A single leucine on a helix of the YbjN domain-containing protein from Aureispira lay directly beneath CDR2 of the starting nanobody. Around it, the target offered a mix of hydrophobic and charged side chains, with a strand and short loops nearby. All structures and binding effects described here were computed with a model rather than measured.

Target sequence: MIIKKISRYFQRIGIDYITDPDRQALSFDVKTPEGEWQCLVLVGNKTKDCTTKMHSGVGLYSTHPMKVPSTLRNQMAIFLMCLNSDRVFGNFELDPDSGDLHFKTYIDFENRSFSEKTVERNLLINISIMEQHLQKITTMINCA

Starting nanobody: EVQLVESGGGLVQAGGSLRLSCVASGIDIEDNYMAWYRQPPGNERDWVATILGEYTAEADSVKGRFTVSRDNAKNTLYLQMNSLEPEDTATYYCWDFQSQIWGQGTLVTVSS

Residues are numbered sequentially along each chain, not by an antibody scheme. The leucine was target L124, and binder T50, L52 and A57 rested against it. The binder's CDR3 reached across to target residues F28 to P33, while its framework residues Y37 and W47 met the helix around target E131. Each variant was made from the best design at that point, called the parent sequence.

## Variant 1: Y33L/A59P

With Y33L/A59P, the binder was predicted to bind much as before, so the parent sequence was kept. In CDR1, Y33 had leaned on target I127, which the smaller leucine only grazed. Proline at binder position 59 gave up a marginal contact with target Q132. Either both losses mattered little or opposing effects cancelled.

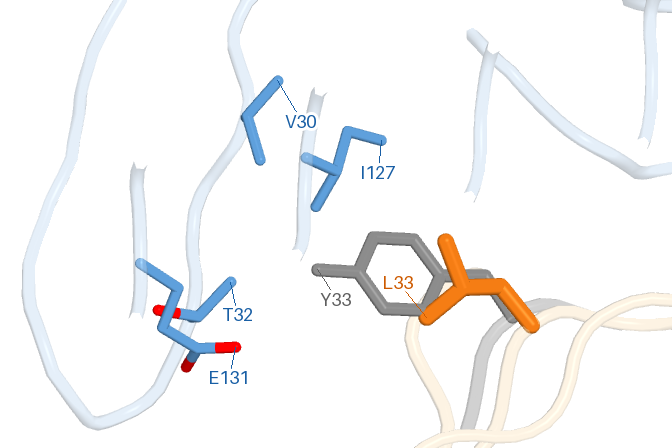
Y33L near target V30, T32, I127 and E131, with the old side chain gray, the new one orange and target residues blue. The close-ups each come from a single predicted structure, whose polar contacts are dashed; the text follows the consensus of the predictions, so the two can differ.

## Variant 2: Y33F

Y33F likely favored complex formation, according to the model, and was carried forward. Phenylalanine kept the ring against target I127 and shed only the hydroxyl. A less polar ring may have suited these particular surroundings, although the unchanged contact did not explain the gain.

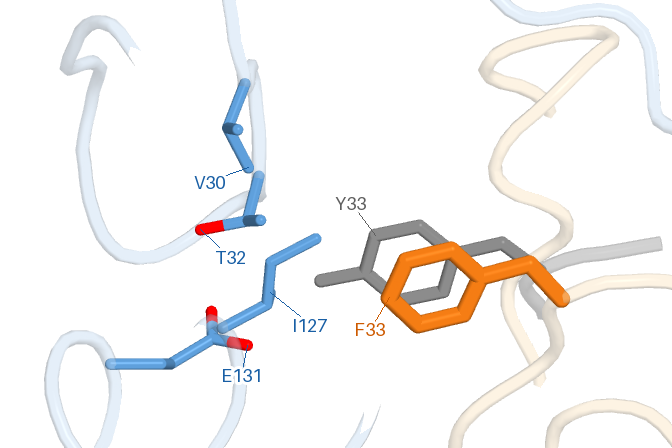
Y33F beside target V30, T32, I127 and E131.

## Variant 3: L52F

After L52F, the binder showed a large predicted loss in affinity relative to the parent sequence. Binder L52 had nestled among target E120, L123 and L124, and with phenylalanine the complex could not be modelled reliably. The rigid ring was perhaps too bulky for that space.

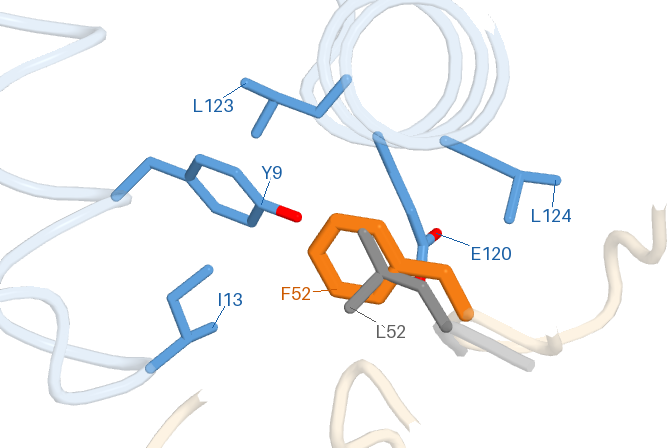
L52F among target Y9, I13, E120, L123 and L124.

## Variant 4: L52P/F97M

When L52P/F97M was introduced, the modelled complex was far weaker. In the parent sequence, L52 had met the target helix, and F97 in CDR3 had lain against target I15 and V30. No dependable binding arrangement emerged, and this variant alone could not show which mutation was responsible.

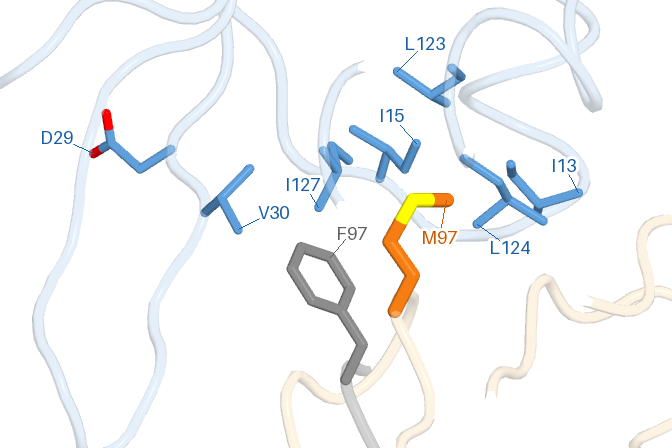
F97M near target I15, D29, V30 and I127.

## Variant 5: T50V

T50V seemed to hurt predicted binding badly. Binder T50 had touched target L124, and valine swapped its hydroxyl for a methyl group with little change in size. Even so, the binder's placement became uncertain, leaving no contacts to explain the result.

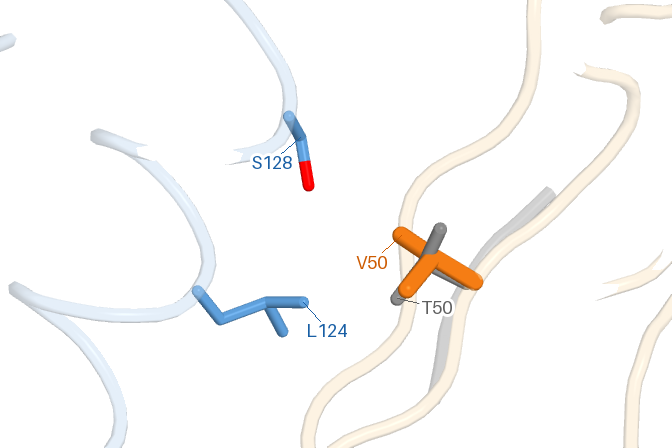
T50V next to target L124 and S128.

## Variant 6: L52P

With L52P alone, the binder was expected to bind far less avidly, and it found no convincing position on the target. Proline probably could not replace leucine's reach toward target E120, L123 and L124, and it may have distorted CDR2. This mutation sufficed for a loss like that of variant 4, so the effect of F97M remained unknown.

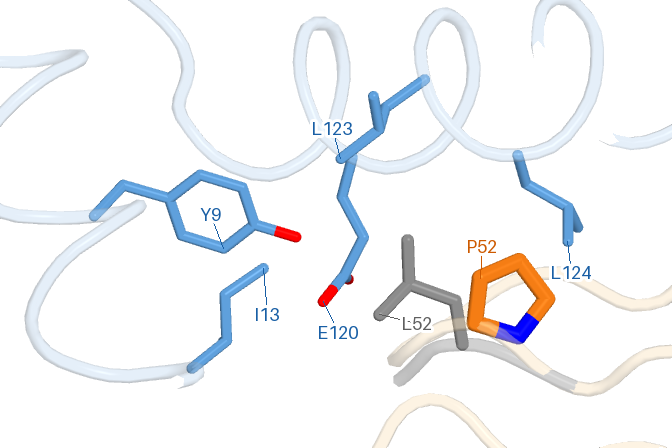
L52P laid onto the earlier design's pose, near target E120, L123 and L124.

## Variant 7: L52W/A57N

L52W/A57N strongly disfavored complex formation in the model. Both original binder residues had contacted target L124, and no trustworthy structure showed where their replacements went. Crowding by tryptophan would agree with the L52F result, but asparagine may have contributed too.

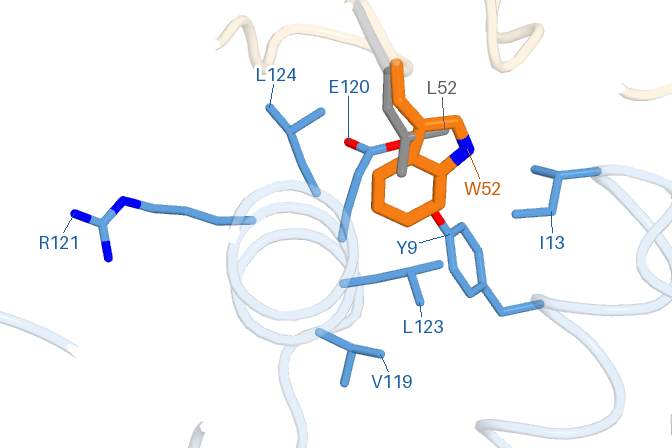
L52W superimposed on the earlier design's pose, among target Y9, I13, E120, L123 and L124.

## Variant 8: F97Y

After F97Y, the binder showed a large computed gain in affinity, and the mutation joined Y33F in the parent sequence. Phenylalanine had touched target I15 and V30. Tyrosine kept the I15 contact and formed a hydrogen bond to the backbone of target D29, while binder W95 gained contact with target K31. The new hydroxyl plausibly satisfied an available backbone group on the target strand.

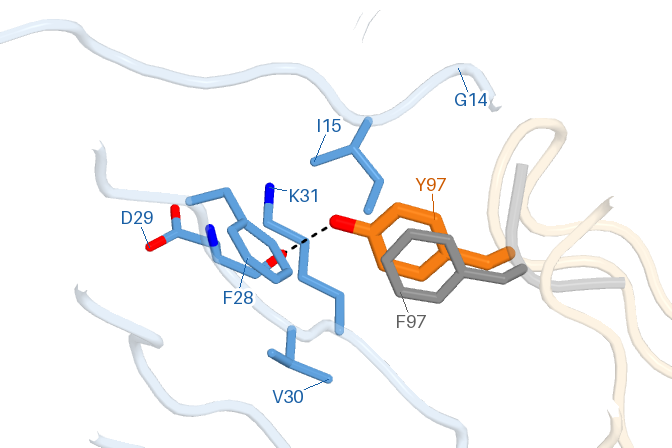
F97Y alongside target I15, F28, D29, V30 and K31.

## Variant 9: A57R

When A57R was introduced, the predicted complex was far weaker. Alanine had touched only target L124, whereas arginine also reached S128 and I129 and hydrogen-bonded to S128 and Q132. However, its positive charge came close to target R87, and binder D60 lost its hold on target Q132. Repulsion and that disruption probably outweighed the added contacts.

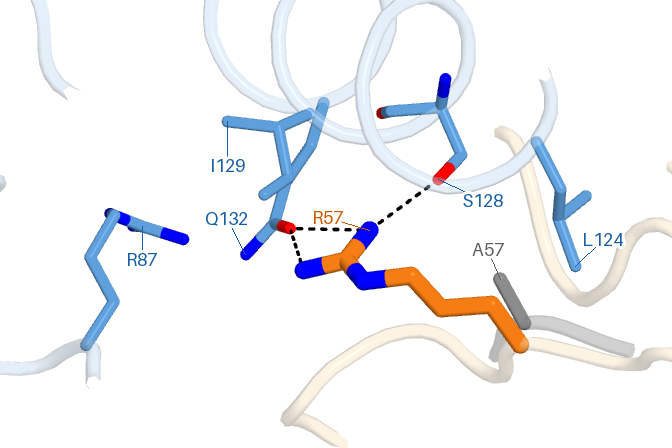
A57R with target R87, L124, S128, I129 and Q132.

## Variant 10: E54D

E54D seemed not to matter for predicted binding and was not kept. The shorter acid in CDR2 preserved the salt bridge to target K117 but no longer lay against that residue, and binder Y97 lost contact with target I15. Either side-chain length apparently served for the charge pairing.

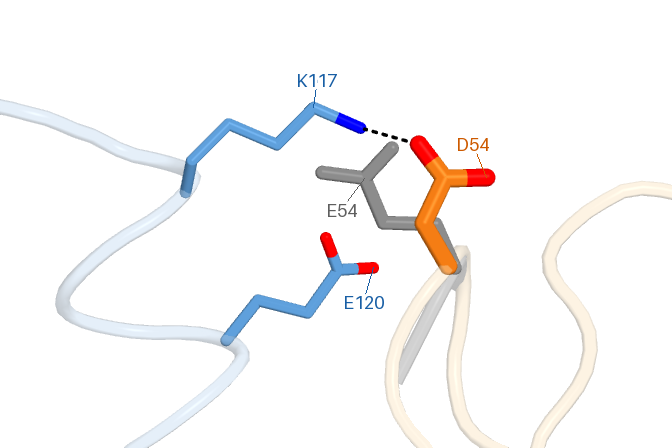
E54D near target K117 and E120.

## Variant 11: T50S/A57I

With T50S/A57I, the binder gripped the target better in the model, and both mutations entered the parent sequence. Serine loosened the contact with target L124, while isoleucine extended from L124 across target I125, S128 and I129. Binder F33 also gained target L124, although binder W95 and Y97 slipped from target K31 and I15, respectively. Covering this largely hydrophobic patch without adding charge was a plausible benefit, but neither mutation was tested alone.

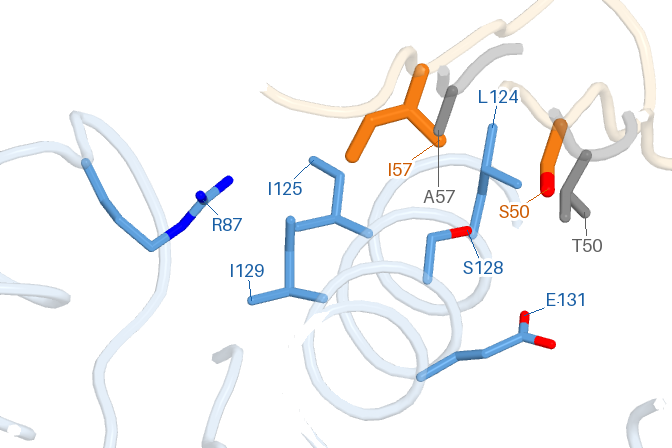
T50S/A57I near target L124, I125, S128 and I129.

## Variant 12: L52V

With L52V, the binder was predicted to bind far less avidly. Valine still touched target E120 and L124 but fell short of L123. Together with the aromatic and proline variants, this suggested that the site needed leucine's length and shape, beyond mere hydrophobicity.

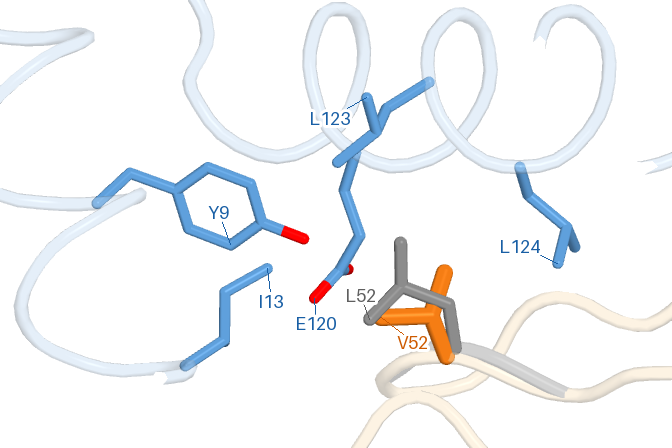
L52V among target Y9, I13, E120, L123 and L124.

## Variant 13: Q98V

Q98V left modelled complex formation essentially unaffected and was not retained. Glutamine and valine at this CDR3 position both rested on target G14, which suggested that the amide added little.

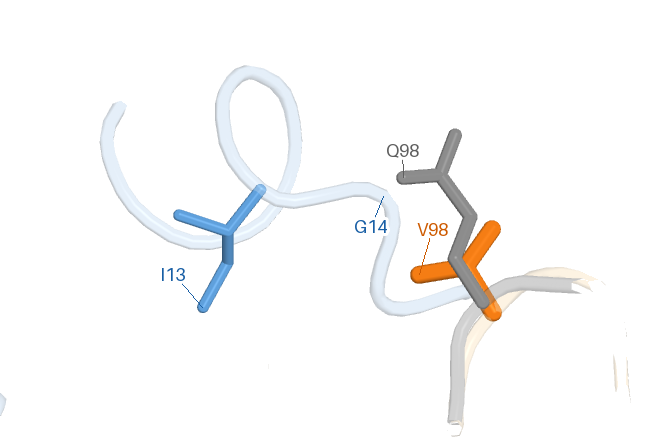
Q98V beside target I13 and G14.

## Variant 14: F33Y

After F33Y, the binder's expected affinity was on a par with that of the parent sequence, so F33 stayed. Tyrosine kept the contacts with target L124 and I127 and added a hydrogen bond to target S128, while binder Y97 gained one to the backbone of target K31. The contrast with variant 2 suggested that the hydroxyl's cost depended on its surroundings, which the intervening mutations had changed.

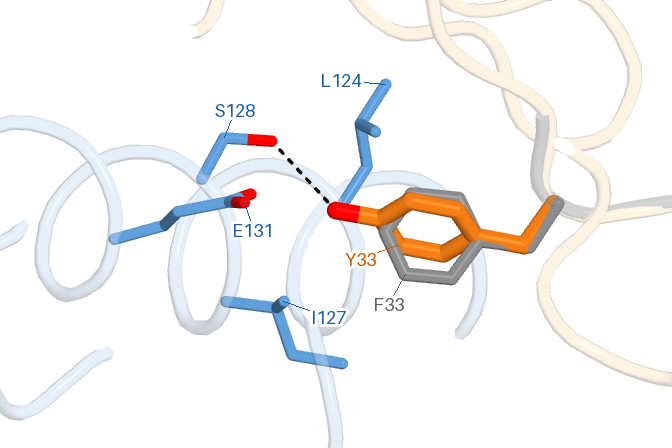
F33Y with target L124, I127, S128 and E131.

## Variant 15: Y97F

When Y97F was introduced, the computed complex was weaker. Phenylalanine spread over target I15, F28, V30 and I127, and binder Y37 and W95 made new contacts with the target strand. The hydrogen bond to the backbone of target D29 was gone, however, and it appeared to be worth more than these additions.

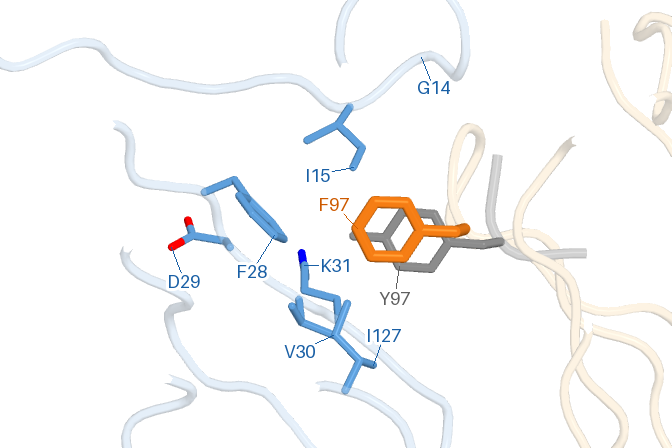
Y97F near target I15, F28, D29, V30 and I127.

## Variant 16: I51T/I57P

I51T/I57P seemed to hurt predicted binding severely. Binder position 51 only brushed target L124 with either residue. Proline kept target L124 and S128 but lost I125 and I129, and binder Y55 parted from target K117. Reduced helix coverage or an altered CDR2 shape could have been responsible, and the two mutations' effects could not be separated.

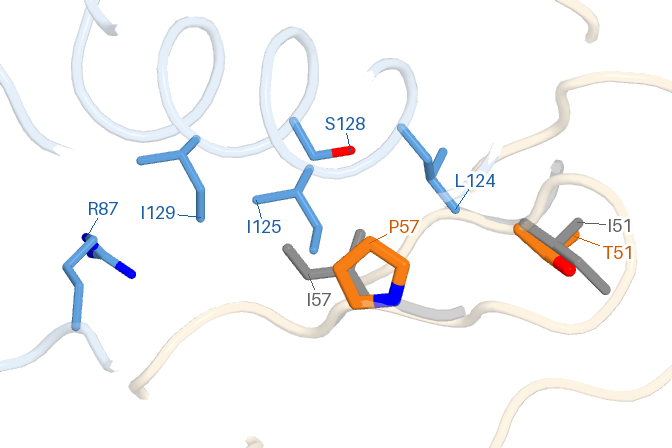
I51T/I57P near target L124, I125, S128 and I129.

## The resulting design

The best design was variant 11, which carried Y33F/T50S/A57I/F97Y. It was predicted to bind far better than the starting nanobody, and its interface was modelled with confidence.

Final nanobody: EVQLVESGGGLVQAGGSLRLSCVASGIDIEDNFMAWYRQPPGNERDWVASILGEYTIEADSVKGRFTVSRDNAKNTLYLQMNSLEPEDTATYYCWDYQSQIWGQGTLVTVSS

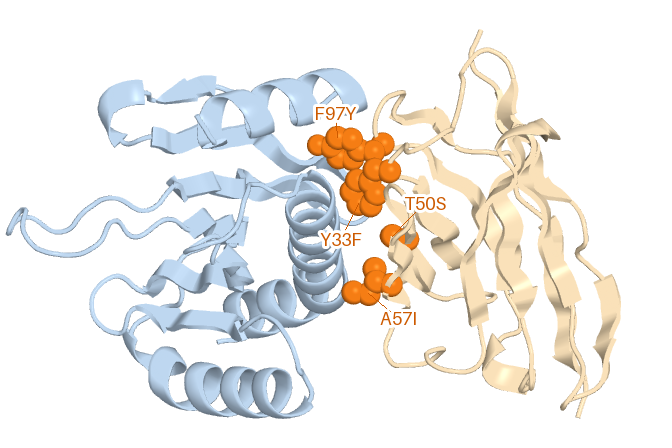
The whole final complex, with the target pale blue, the binder pale orange and the side chains that differ from the start as orange spheres.

## What this target wants

Along the target helix, the predictions favored closely fitted hydrophobic side chains on the binder. These were leucine at 52 against target E120, L123 and L124, and isoleucine at 57, paired with serine at 50, reaching toward target I125 and I129. At the strand, they favored tyrosine at binder position 97, with its hydrogen bond to the backbone of target D29.

The model was more tolerant elsewhere on the binder, accepting phenylalanine or tyrosine at 33 in the final background, either acid at 54, and glutamine or valine at 98. Binder Y37, W47, Y55 and W95 also lined the interface but were never varied.

The predictions argued against larger or smaller residues at binder position 52, valine at 50, arginine at 57 near target R87, and removal of the hydroxyl at 97. They also disfavored every variant with proline at 52 or 57, although the latter was tried only alongside I51T.